Scientist: The target is a 3-hydroxyacyl-CoA dehydrogenase from Bacillota, possibly just one domain of it, and the binder is an antibody Fv.

The target sequence is: MLRYDYPYNGKRYLANLNTGEIHDLLNEKPQCQINEIINFKMADTYTEALVTLGFHTSYLKPNGCHYCLPSEDKG

The starting design is: VH: EVQLVESGGGLVQPGGSLRLSCAASGFTVSSYEIHWVRQAPGKGLEWVGALDTDGDKQYNSNLKSRFTISRDTSKNTVYLQMNSLRAEDTAVYYCARANFPEDGYYFDYWGQGTLVTVSS VL: DIQMTQSPSSLSASVGDRVTITCRASESVRDFLSWYQQKPGKAPKLLIYNANTLQSGVPSRFSGSGSGTDFTLTISSLQPEDFATYYCKQLLYLPYTFGQGTKVEIK

Computed backbone of the complex, before any changes:
Amino acid sequence: MLRYDYPYNGKRYLANLNTGEIHDLLNEKPQCQINEIINFKMADTYTEALVTLGFHTSYLKPNGCHYCLPSEDKG
Amino acid sequence: EVQLVESGGGLVQPGGSLRLSCAASGFTVSSYEIHWVRQAPGKGLEWVGALDTDGDKQYNSNLKSRFTISRDTSKNTVYLQMNSLRAEDTAVYYCARANFPEDGYYFDYWGQGTLVTVSS
Amino acid sequence: DIQMTQSPSSLSASVGDRVTITCRASESVRDFLSWYQQKPGKAPKLLIYNANTLQSGVPSRFSGSGSGTDFTLTISSLQPEDFATYYCKQLLYLPYTFGQGTKVEIK
Repeated sequence: MLRYDYPYNGKRYLANLNTGEIHDLLNEKPQCQINEIINFKMADTYTEALVTLGFHTSYLKPNGCHYCLPSEDKG
Repeated sequence: EVQLVESGGGLVQPGGSLRLSCAASGFTVSSYEIHWVRQAPGKGLEWVGALDTDGDKQYNSNLKSRFTISRDTSKNTVYLQMNSLRAEDTAVYYCARANFPEDGYYFDYWGQGTLVTVSS
Repeated sequence: DIQMTQSPSSLSASVGDRVTITCRASESVRDFLSWYQQKPGKAPKLLIYNANTLQSGVPSRFSGSGSGTDFTLTISSLQPEDFATYYCKQLLYLPYTFGQGTKVEIK
């Protein structure tokens, strides 16, 4: 289930600006620890999440979360 | 109707300053990324910088921080402040709106451009 | 910076010809690749985004292919209105960068 309250605003993807991890909140798991993430941007698409991550943290390599976005997990 | 109109171009001497405007209509400027792209006469396109929906800015590092992007939401306008201008800054300057339709990313609307000529 | 290298830099073709323009990125840009058409005195016009997705209102004779580092724009049957300069552009890593352009001229 998506998180509709601020700051998540019903958007599907979370780009963690501290780690470069991207989470798919439609597939959120407890191991994602979303509540612990304090520096992030929300996006409606994976493409927007990637671009947003690159726009803000070009020094972090994008990586899908092992638990909620394993198809983009690069270790 | 979505529209972007650049203005403020003109002739300026080297070392001078100039502020370009990108006036938006048909959409709220703070709801989209706004990008500046330039094209020297007879040359290719070069990305200058952008302002995102949260007001964060990024610049082409090759321009050495001589350019500043800002926004006035009450006028629905984005600005490009250009300082310490050089002959190589002579170009047509475009503003463009970025869009994330479905699972894509591209510049969907461009202005017609405003010419900046840096010459003594 | 990601260098985008287009080939050829220019070409001459006749109406009805199949035209192929290539674009190579110095490192992978995944599918974050757009193609633009530009006529003299005009702003660029988007043709293709996501490497292979045709923008609304663009004729189906235009197509894009490729991913990673190697991309192709194809015009299946060149029309008189297609004589223009074409640019590829990557949109993954800042600064966003364009290819140097390919000028398509009438033979």

Where is the site?

Colleague: It centers on the target's helical stretch from Tyr46 to His56, with Lys41 on a strand and loop residues such as Thr45, Ser58 and Pro62 nearby. Numbering is sequential along each chain; binder residues are marked VH or VL, and unmarked ones are the target's. All structures and outcomes here are computed predictions, untested by experiment.

Scientist: Is VH Y105V with VL Y96R tolerated without loss of affinity?

Colleague: No, predicted affinity falls. VH Tyr105 originally packs against Val51, while VL Tyr96 grazes Val51 and Phe55. The variant has no reliable pose, so I can only infer that losing rings or adding charge suits this hydrophobic patch poorly.

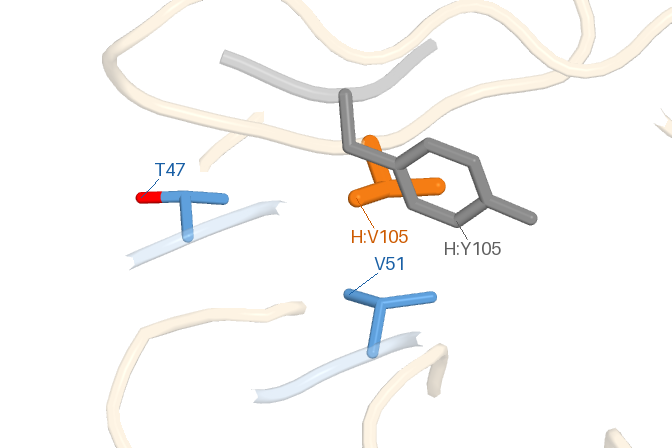
VH Y105V is shown with Thr47 and Val51, with the old side chain gray, the new one orange and target residues blue. These views use one predicted model apiece and draw its polar contacts as dashes; the text goes by what most predictions agree on, which may be fewer bonds.

Scientist: Up, down or flat: how does VH E102L affect binding?

Colleague: Flat, by prediction. VH Glu102 hydrogen-bonds to Thr45 through its backbone, whereas leucine only brushes that residue, so the bond seems dispensable. The starting design remains the current lead.

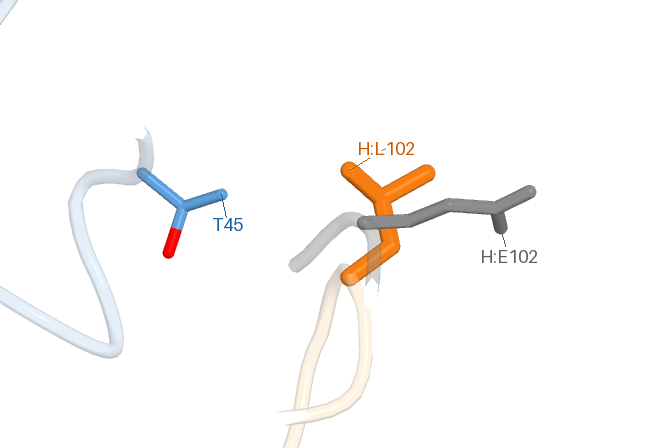
VH E102L is shown with Thr45.

Scientist: Would VH Y105F with VL L94V bind more weakly or more strongly?

Colleague: Probably neither; the predictions are roughly equal, so neither substitution is kept. VH Phe105 still rests on Val51, and VL Val94 retains the Phe55 contact while adding a backbone-to-backbone hydrogen bond with Gly54. Elsewhere, gains that include a salt bridge from VH Asp52 to Lys41 may offset the lost one between VL Arg30 and Glu72.

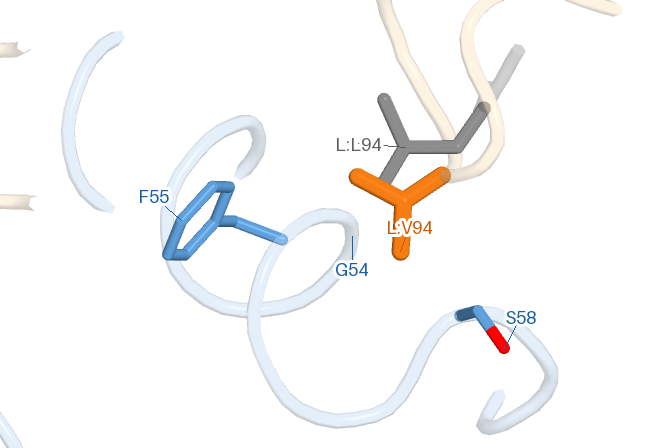
VL L94V is shown with Gly54, Phe55 and Ser58.

Scientist: Is VH G104H with VL Y96W bad news for binding?

Colleague: Yes, the model says so. VH Gly104 lies lightly against Thr47, and VL Tyr96 against Val51 and Phe55. Both replacements are bulkier and may crowd the helix, but without a dependable pose that is a guess.

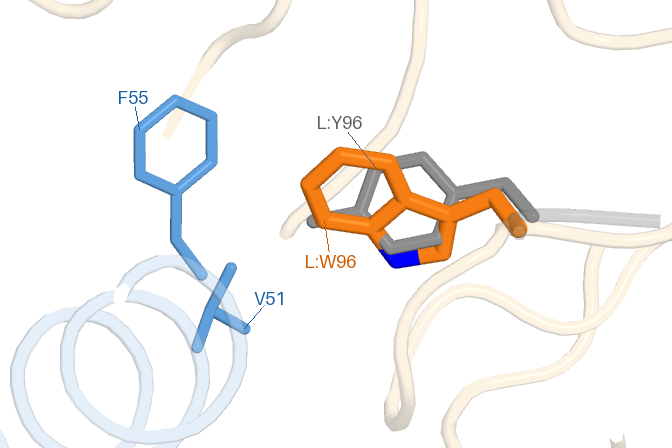
VL Y96W is shown with Val51 and Phe55.

Scientist: Is VL Y93F with VL L94V tolerated?

Colleague: Yes, and predicted affinity even improves, making this the current lead. VL Tyr93 has no stable contact, but phenylalanine packs against Gly54 and Ser58. VL Val94 again bonds to the Gly54 backbone and sits on Phe55. The pair appears to secure the helix's end, though neither substitution is tried alone.

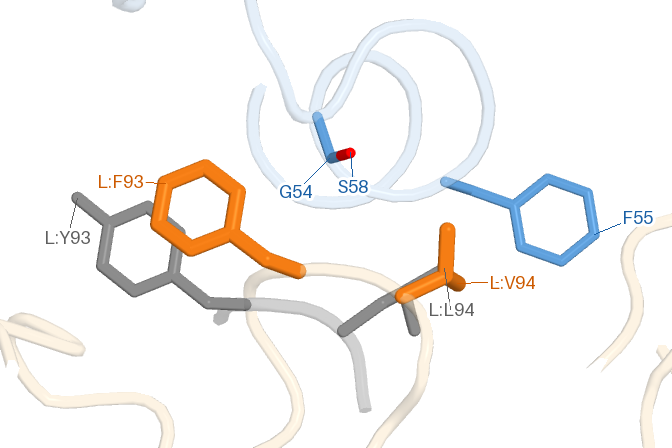
VL L94V and Y93F are shown with Gly54, Phe55 and Ser58.

Scientist: Does binding go up, down or stay flat with VL L91F and VL Y96L?

Colleague: Down, in the model. VL Phe91 presses on Val51 more than leucine does, but VL Leu96 loses tyrosine's light contacts. Despite a new hydrogen bond from VL Arg30 to Tyr46, the Gly54 backbone bond goes, as does packing by VL Phe32 on Val51 and VL Phe93 on Ser58. The loop may be displaced.

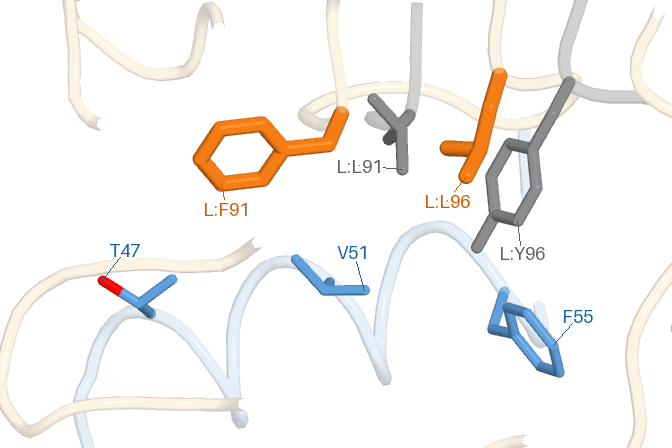
VL L91F and Y96L are shown with Thr47, Val51 and Phe55.

Scientist: Would VH D56T, VH E102Q and VL R30K together bind more weakly or more strongly than the current lead?

Colleague: More weakly, the model suggests. VH Thr56 packs on Phe55 and His56 but cannot form aspartate's salt bridge to Lys41, a plausible cost. VH Gln102 loses its faint contacts, VL Lys30 barely reaches Leu50 where arginine packs, and VH Asp52 loses its hydrogen bond to His56, so the blame may be shared.

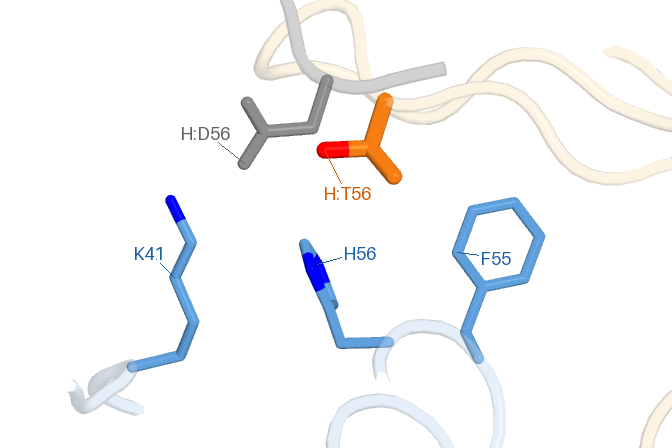
VH D56T is shown with Lys41, Phe55 and His56.

Scientist: Is VL L92F bad news?

Colleague: No, it's good news for predicted binding, and it joins the current lead. Leucine only skims the helix, whereas phenylalanine packs on Pro62, and VL Tyr96 now settles against Phe55. This substitution comes alone, so it earns the credit, probably because aromatic rings pack well against proline.

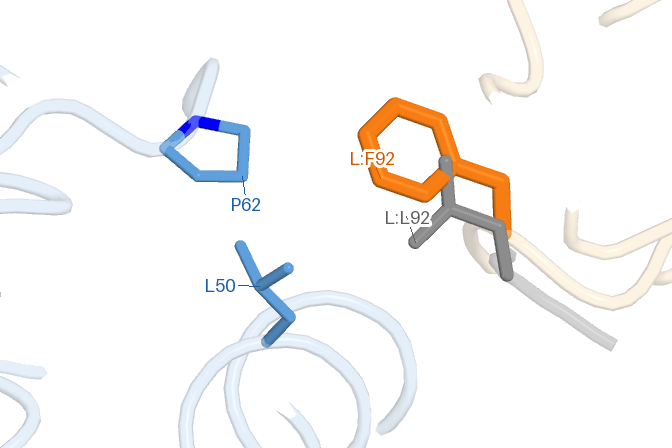
VL L92F is shown with Leu50 and Pro62.

Scientist: Can the binder take VH Y105F, VL F32L and VL F93R without losing affinity?

Colleague: Yes, and affinity is expected to rise, so all three are carried forward. VH Phe105 keeps Val51, VL Leu32 keeps Leu50 and Val51 but leaves Thr47, and VL Arg93 covers Gly54 and Ser58 as the ring does. VL Tyr96 loses its Phe55 packing, but VH Asp103 gains packing on Thr45 and hydrogen bonds to Thr47, which may explain the improvement.

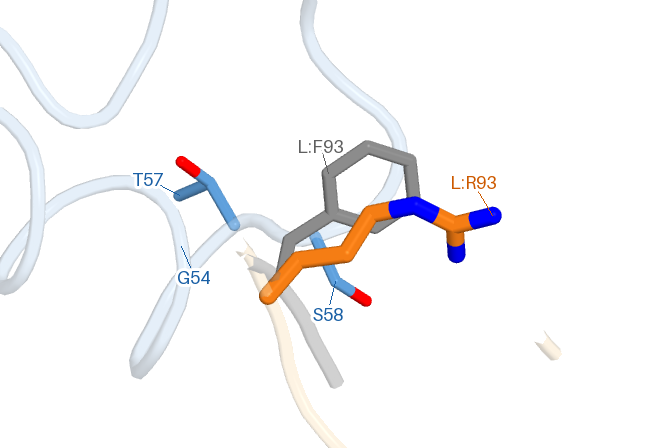
VL F93R is shown with Gly54, Thr57 and Ser58.

Scientist: Up, down or flat for VH E33Y, A98G and Y106L?

Colleague: Up, as computed, and this becomes the current lead. VH Glu33 has no steady contact, while tyrosine packs on Phe55. An aromatic neighbor should suit that ring better than a carboxylate. The other two positions stay off the target, although they could contribute by shaping their loop.

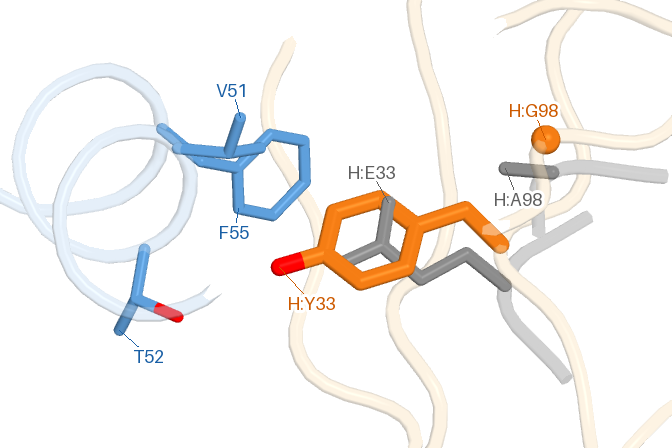
VH E33Y and A98G are shown with Val51, Thr52 and Phe55.

Scientist: Would VH L51H weaken or strengthen binding?

Colleague: Probably neither; it is modelled as about equal and is not kept. Leucine and histidine both just graze Phe55. VH Gln58 loses its hydrogen bond to the Phe55 backbone, at no evident cost.

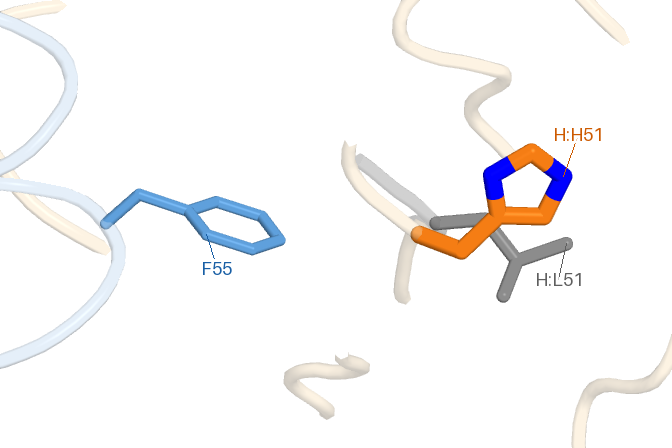
VH L51H is shown with Phe55.

Scientist: Is combining VH T53S, K57T and F107W with VL L91A bad news?

Colleague: No, the prediction is good news, and all four enter the current lead. VH positions 53 and 107 stay off the target, while VH 57 and VL 91 remain marginal against Phe55 and Val51, respectively. VH Tyr33 now also packs on Val51, but the contacts don't reveal which substitution helps.

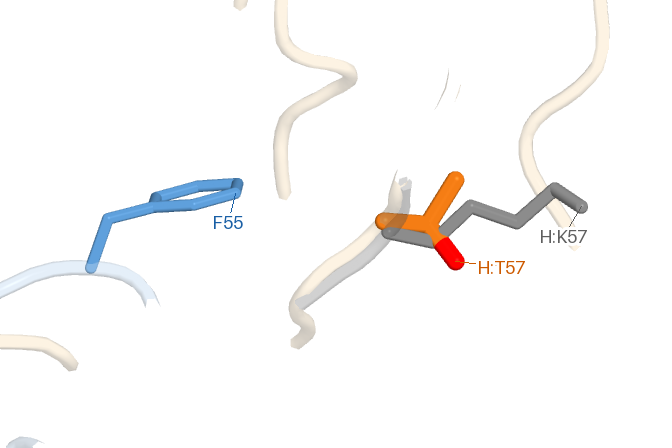
VH K57T is shown with Phe55.

Scientist: Are VH Y33H, D52R and F100L tolerated together with VL F92S?

Colleague: No, predicted affinity drops sharply. VH His33 loses Val51 and Phe55, VH Leu100 loses Glu48 and Val51, and VL Ser92 gives up packing on Leu50 and Pro62. VH Arg52 trades the His56 hydrogen bond for one to Thr52 and brings positive charge near Lys41. Losing three large aromatic contacts at once is a likely cause.

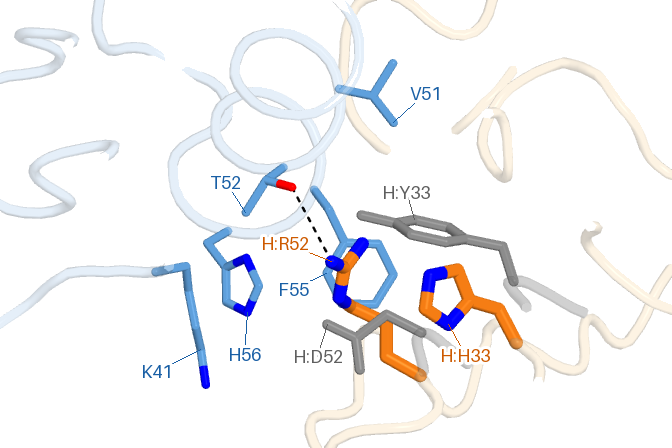
VH D52R and Y33H are shown with Lys41, Val51, Thr52, Phe55 and His56.

Scientist: Which way does binding move with VH Y33R, Q58P and F100L?

Colleague: Down, according to the model. VH Arg33 holds Phe55 but not Val51, and VH Pro58 packs on Phe55 but cannot donate glutamine's hydrogen bond. VH Leu100 again loses contact. New hydrogen bonds elsewhere apparently fail to make up for the thinner cover over Val51.

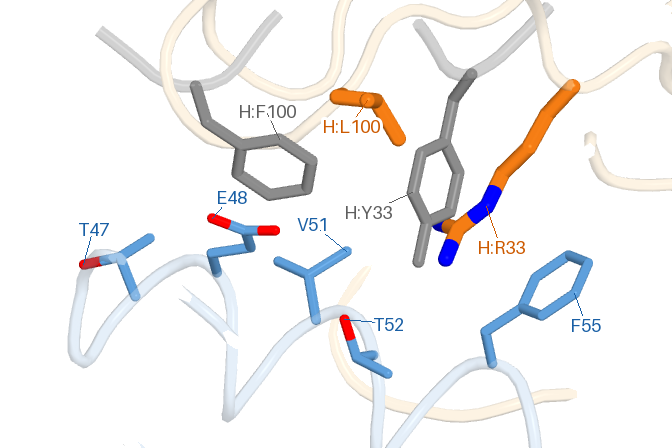
VH Y33R and F100L are shown with Thr47, Glu48, Val51, Thr52 and Phe55.

Scientist: Would VH F100P with VH F105L be weaker or stronger?

Colleague: Weaker, by prediction. VH Pro100 has no lasting contact, VH Leu105 scarcely reaches Val51, and VH Tyr33 loses Val51 too. As in both F100L variants, the backbone hydrogen bond from VH Asp103 to Thr47 disappears. That suggests VH Phe100 helps position its loop, though it is never changed alone.

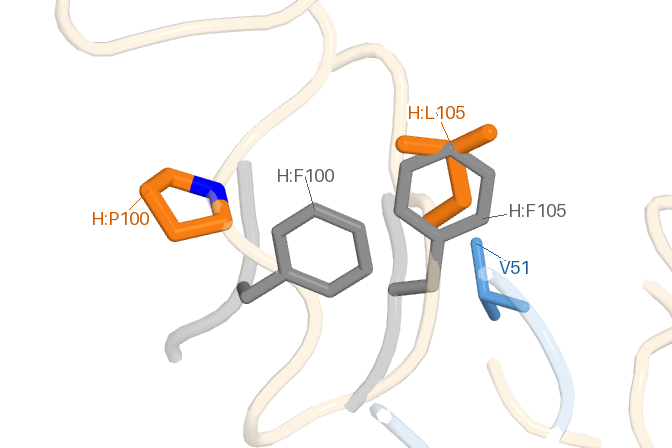
VH F100P and F105L are shown with Val51, with the old binder overlaid on the new pose.

Scientist: Is VH D52S bad news?

Colleague: No, it's neither good nor bad in the model, and the current lead stands. Serine keeps aspartate's contact with Phe55 but drops the hydrogen bond to His56, so that bond seems to add little.

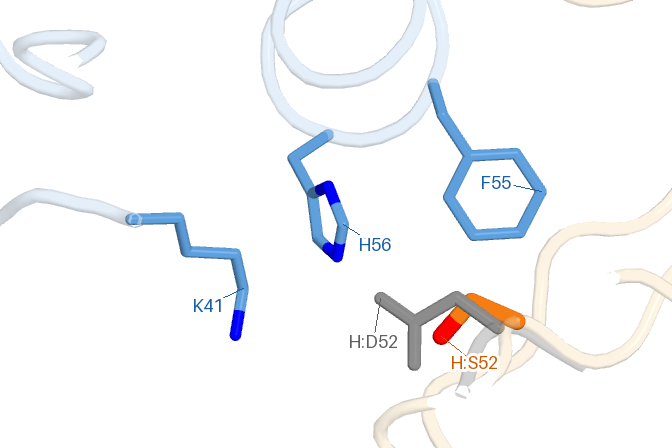
VH D52S is shown with Lys41, Phe55 and His56.

Scientist: Is VH D103H tolerated?

Colleague: Yes, with predicted affinity about unchanged, so aspartate stays. Its backbone hydrogen bond to Thr47 gives way to a glancing contact. Losing that bond therefore seems insufficient to explain the declines when VH Phe100 is replaced.

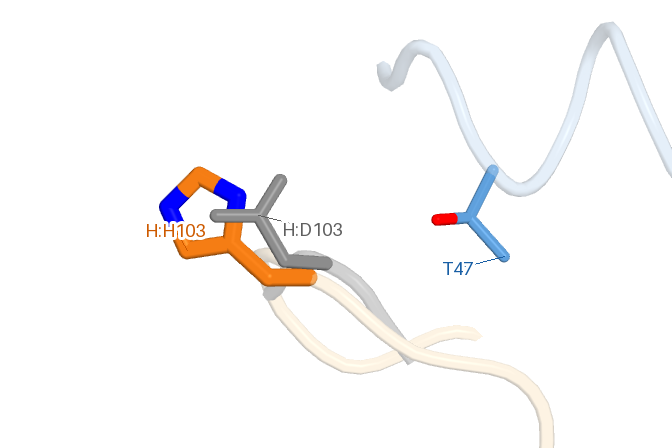
VH D103H is shown with Thr47.

Scientist: Up, down or flat for VH G104R with VL L32S and R93T?

Colleague: Down, in the prediction. VH Arg104 only grazes Thr47, as glycine does. VL Ser32 loses Leu50 and Val51, and VL Thr93 exchanges packing on Gly54 and Ser58 for a hydrogen bond to the Gly54 backbone. Small polar side chains probably leave too much of the helix uncovered.

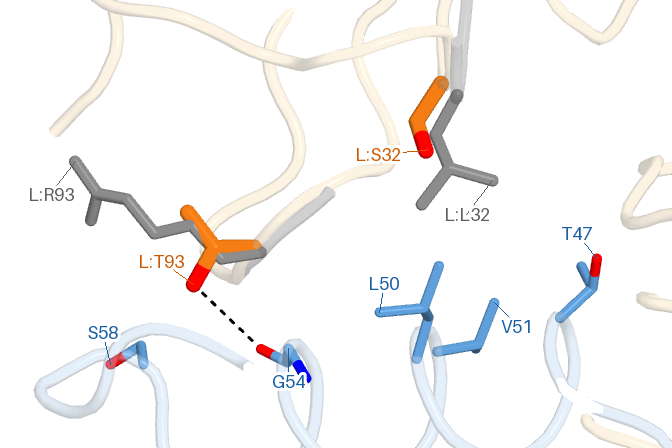
VL R93T and L32S are shown with Thr47, Leu50, Val51, Gly54 and Ser58.

Scientist: Which design is best overall?

Colleague: The current lead, which has a confidently modelled interface and is predicted to bind far better than the start. It carries VH E33Y, T53S, K57T, A98G, Y105F, Y106L and F107W, plus VL F32L, L91A, L92F, Y93R and L94V.

Its sequence is: VH: EVQLVESGGGLVQPGGSLRLSCAASGFTVSSYYIHWVRQAPGKGLEWVGALDSDGDTQYNSNLKSRFTISRDTSKNTVYLQMNSLRAEDTAVYYCARGNFPEDGFLWDYWGQGTLVTVSS VL: DIQMTQSPSSLSASVGDRVTITCRASESVRDLLSWYQQKPGKAPKLLIYNANTLQSGVPSRFSGSGSGTDFTLTISSLQPEDFATYYCKQAFRVPYTFGQGTKVEIK

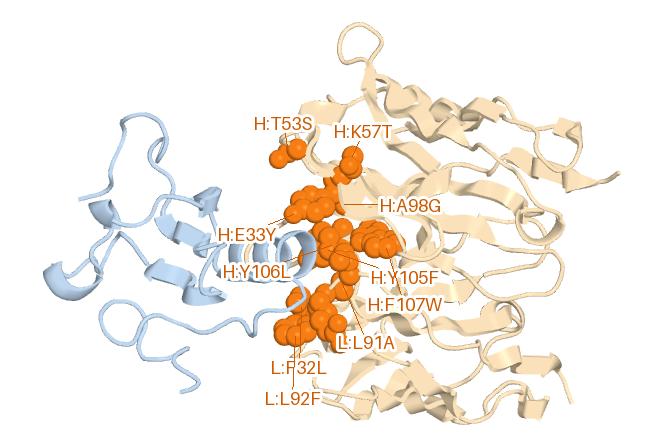
The final complex is shown with the target pale blue, the binder pale orange and side chains that differ from the start as orange spheres.

Scientist: So what does this target want from a binder?

Colleague: The predictions favor hydrophobic cover over Leu50, Val51 and Phe55, from aromatic rings at VH 33, 100 and 105, leucine at VL 32 and valine at VL 94. They also favor phenylalanine at VL 92 against Pro62, the one gain traced to a single substitution, and a large side chain at VL 93 across Gly54 and Ser58. The favored design keeps VH Asp54 and Asp56 paired with Lys41, while individual hydrogen bonds from VH 52, 58, 102 and 103 look expendable.

The predictions argue against shrinking those packing residues, removing the acid at VH 56, replacing VL Tyr96 or enlarging VH Gly104, though each of these warnings comes from variants with several substitutions.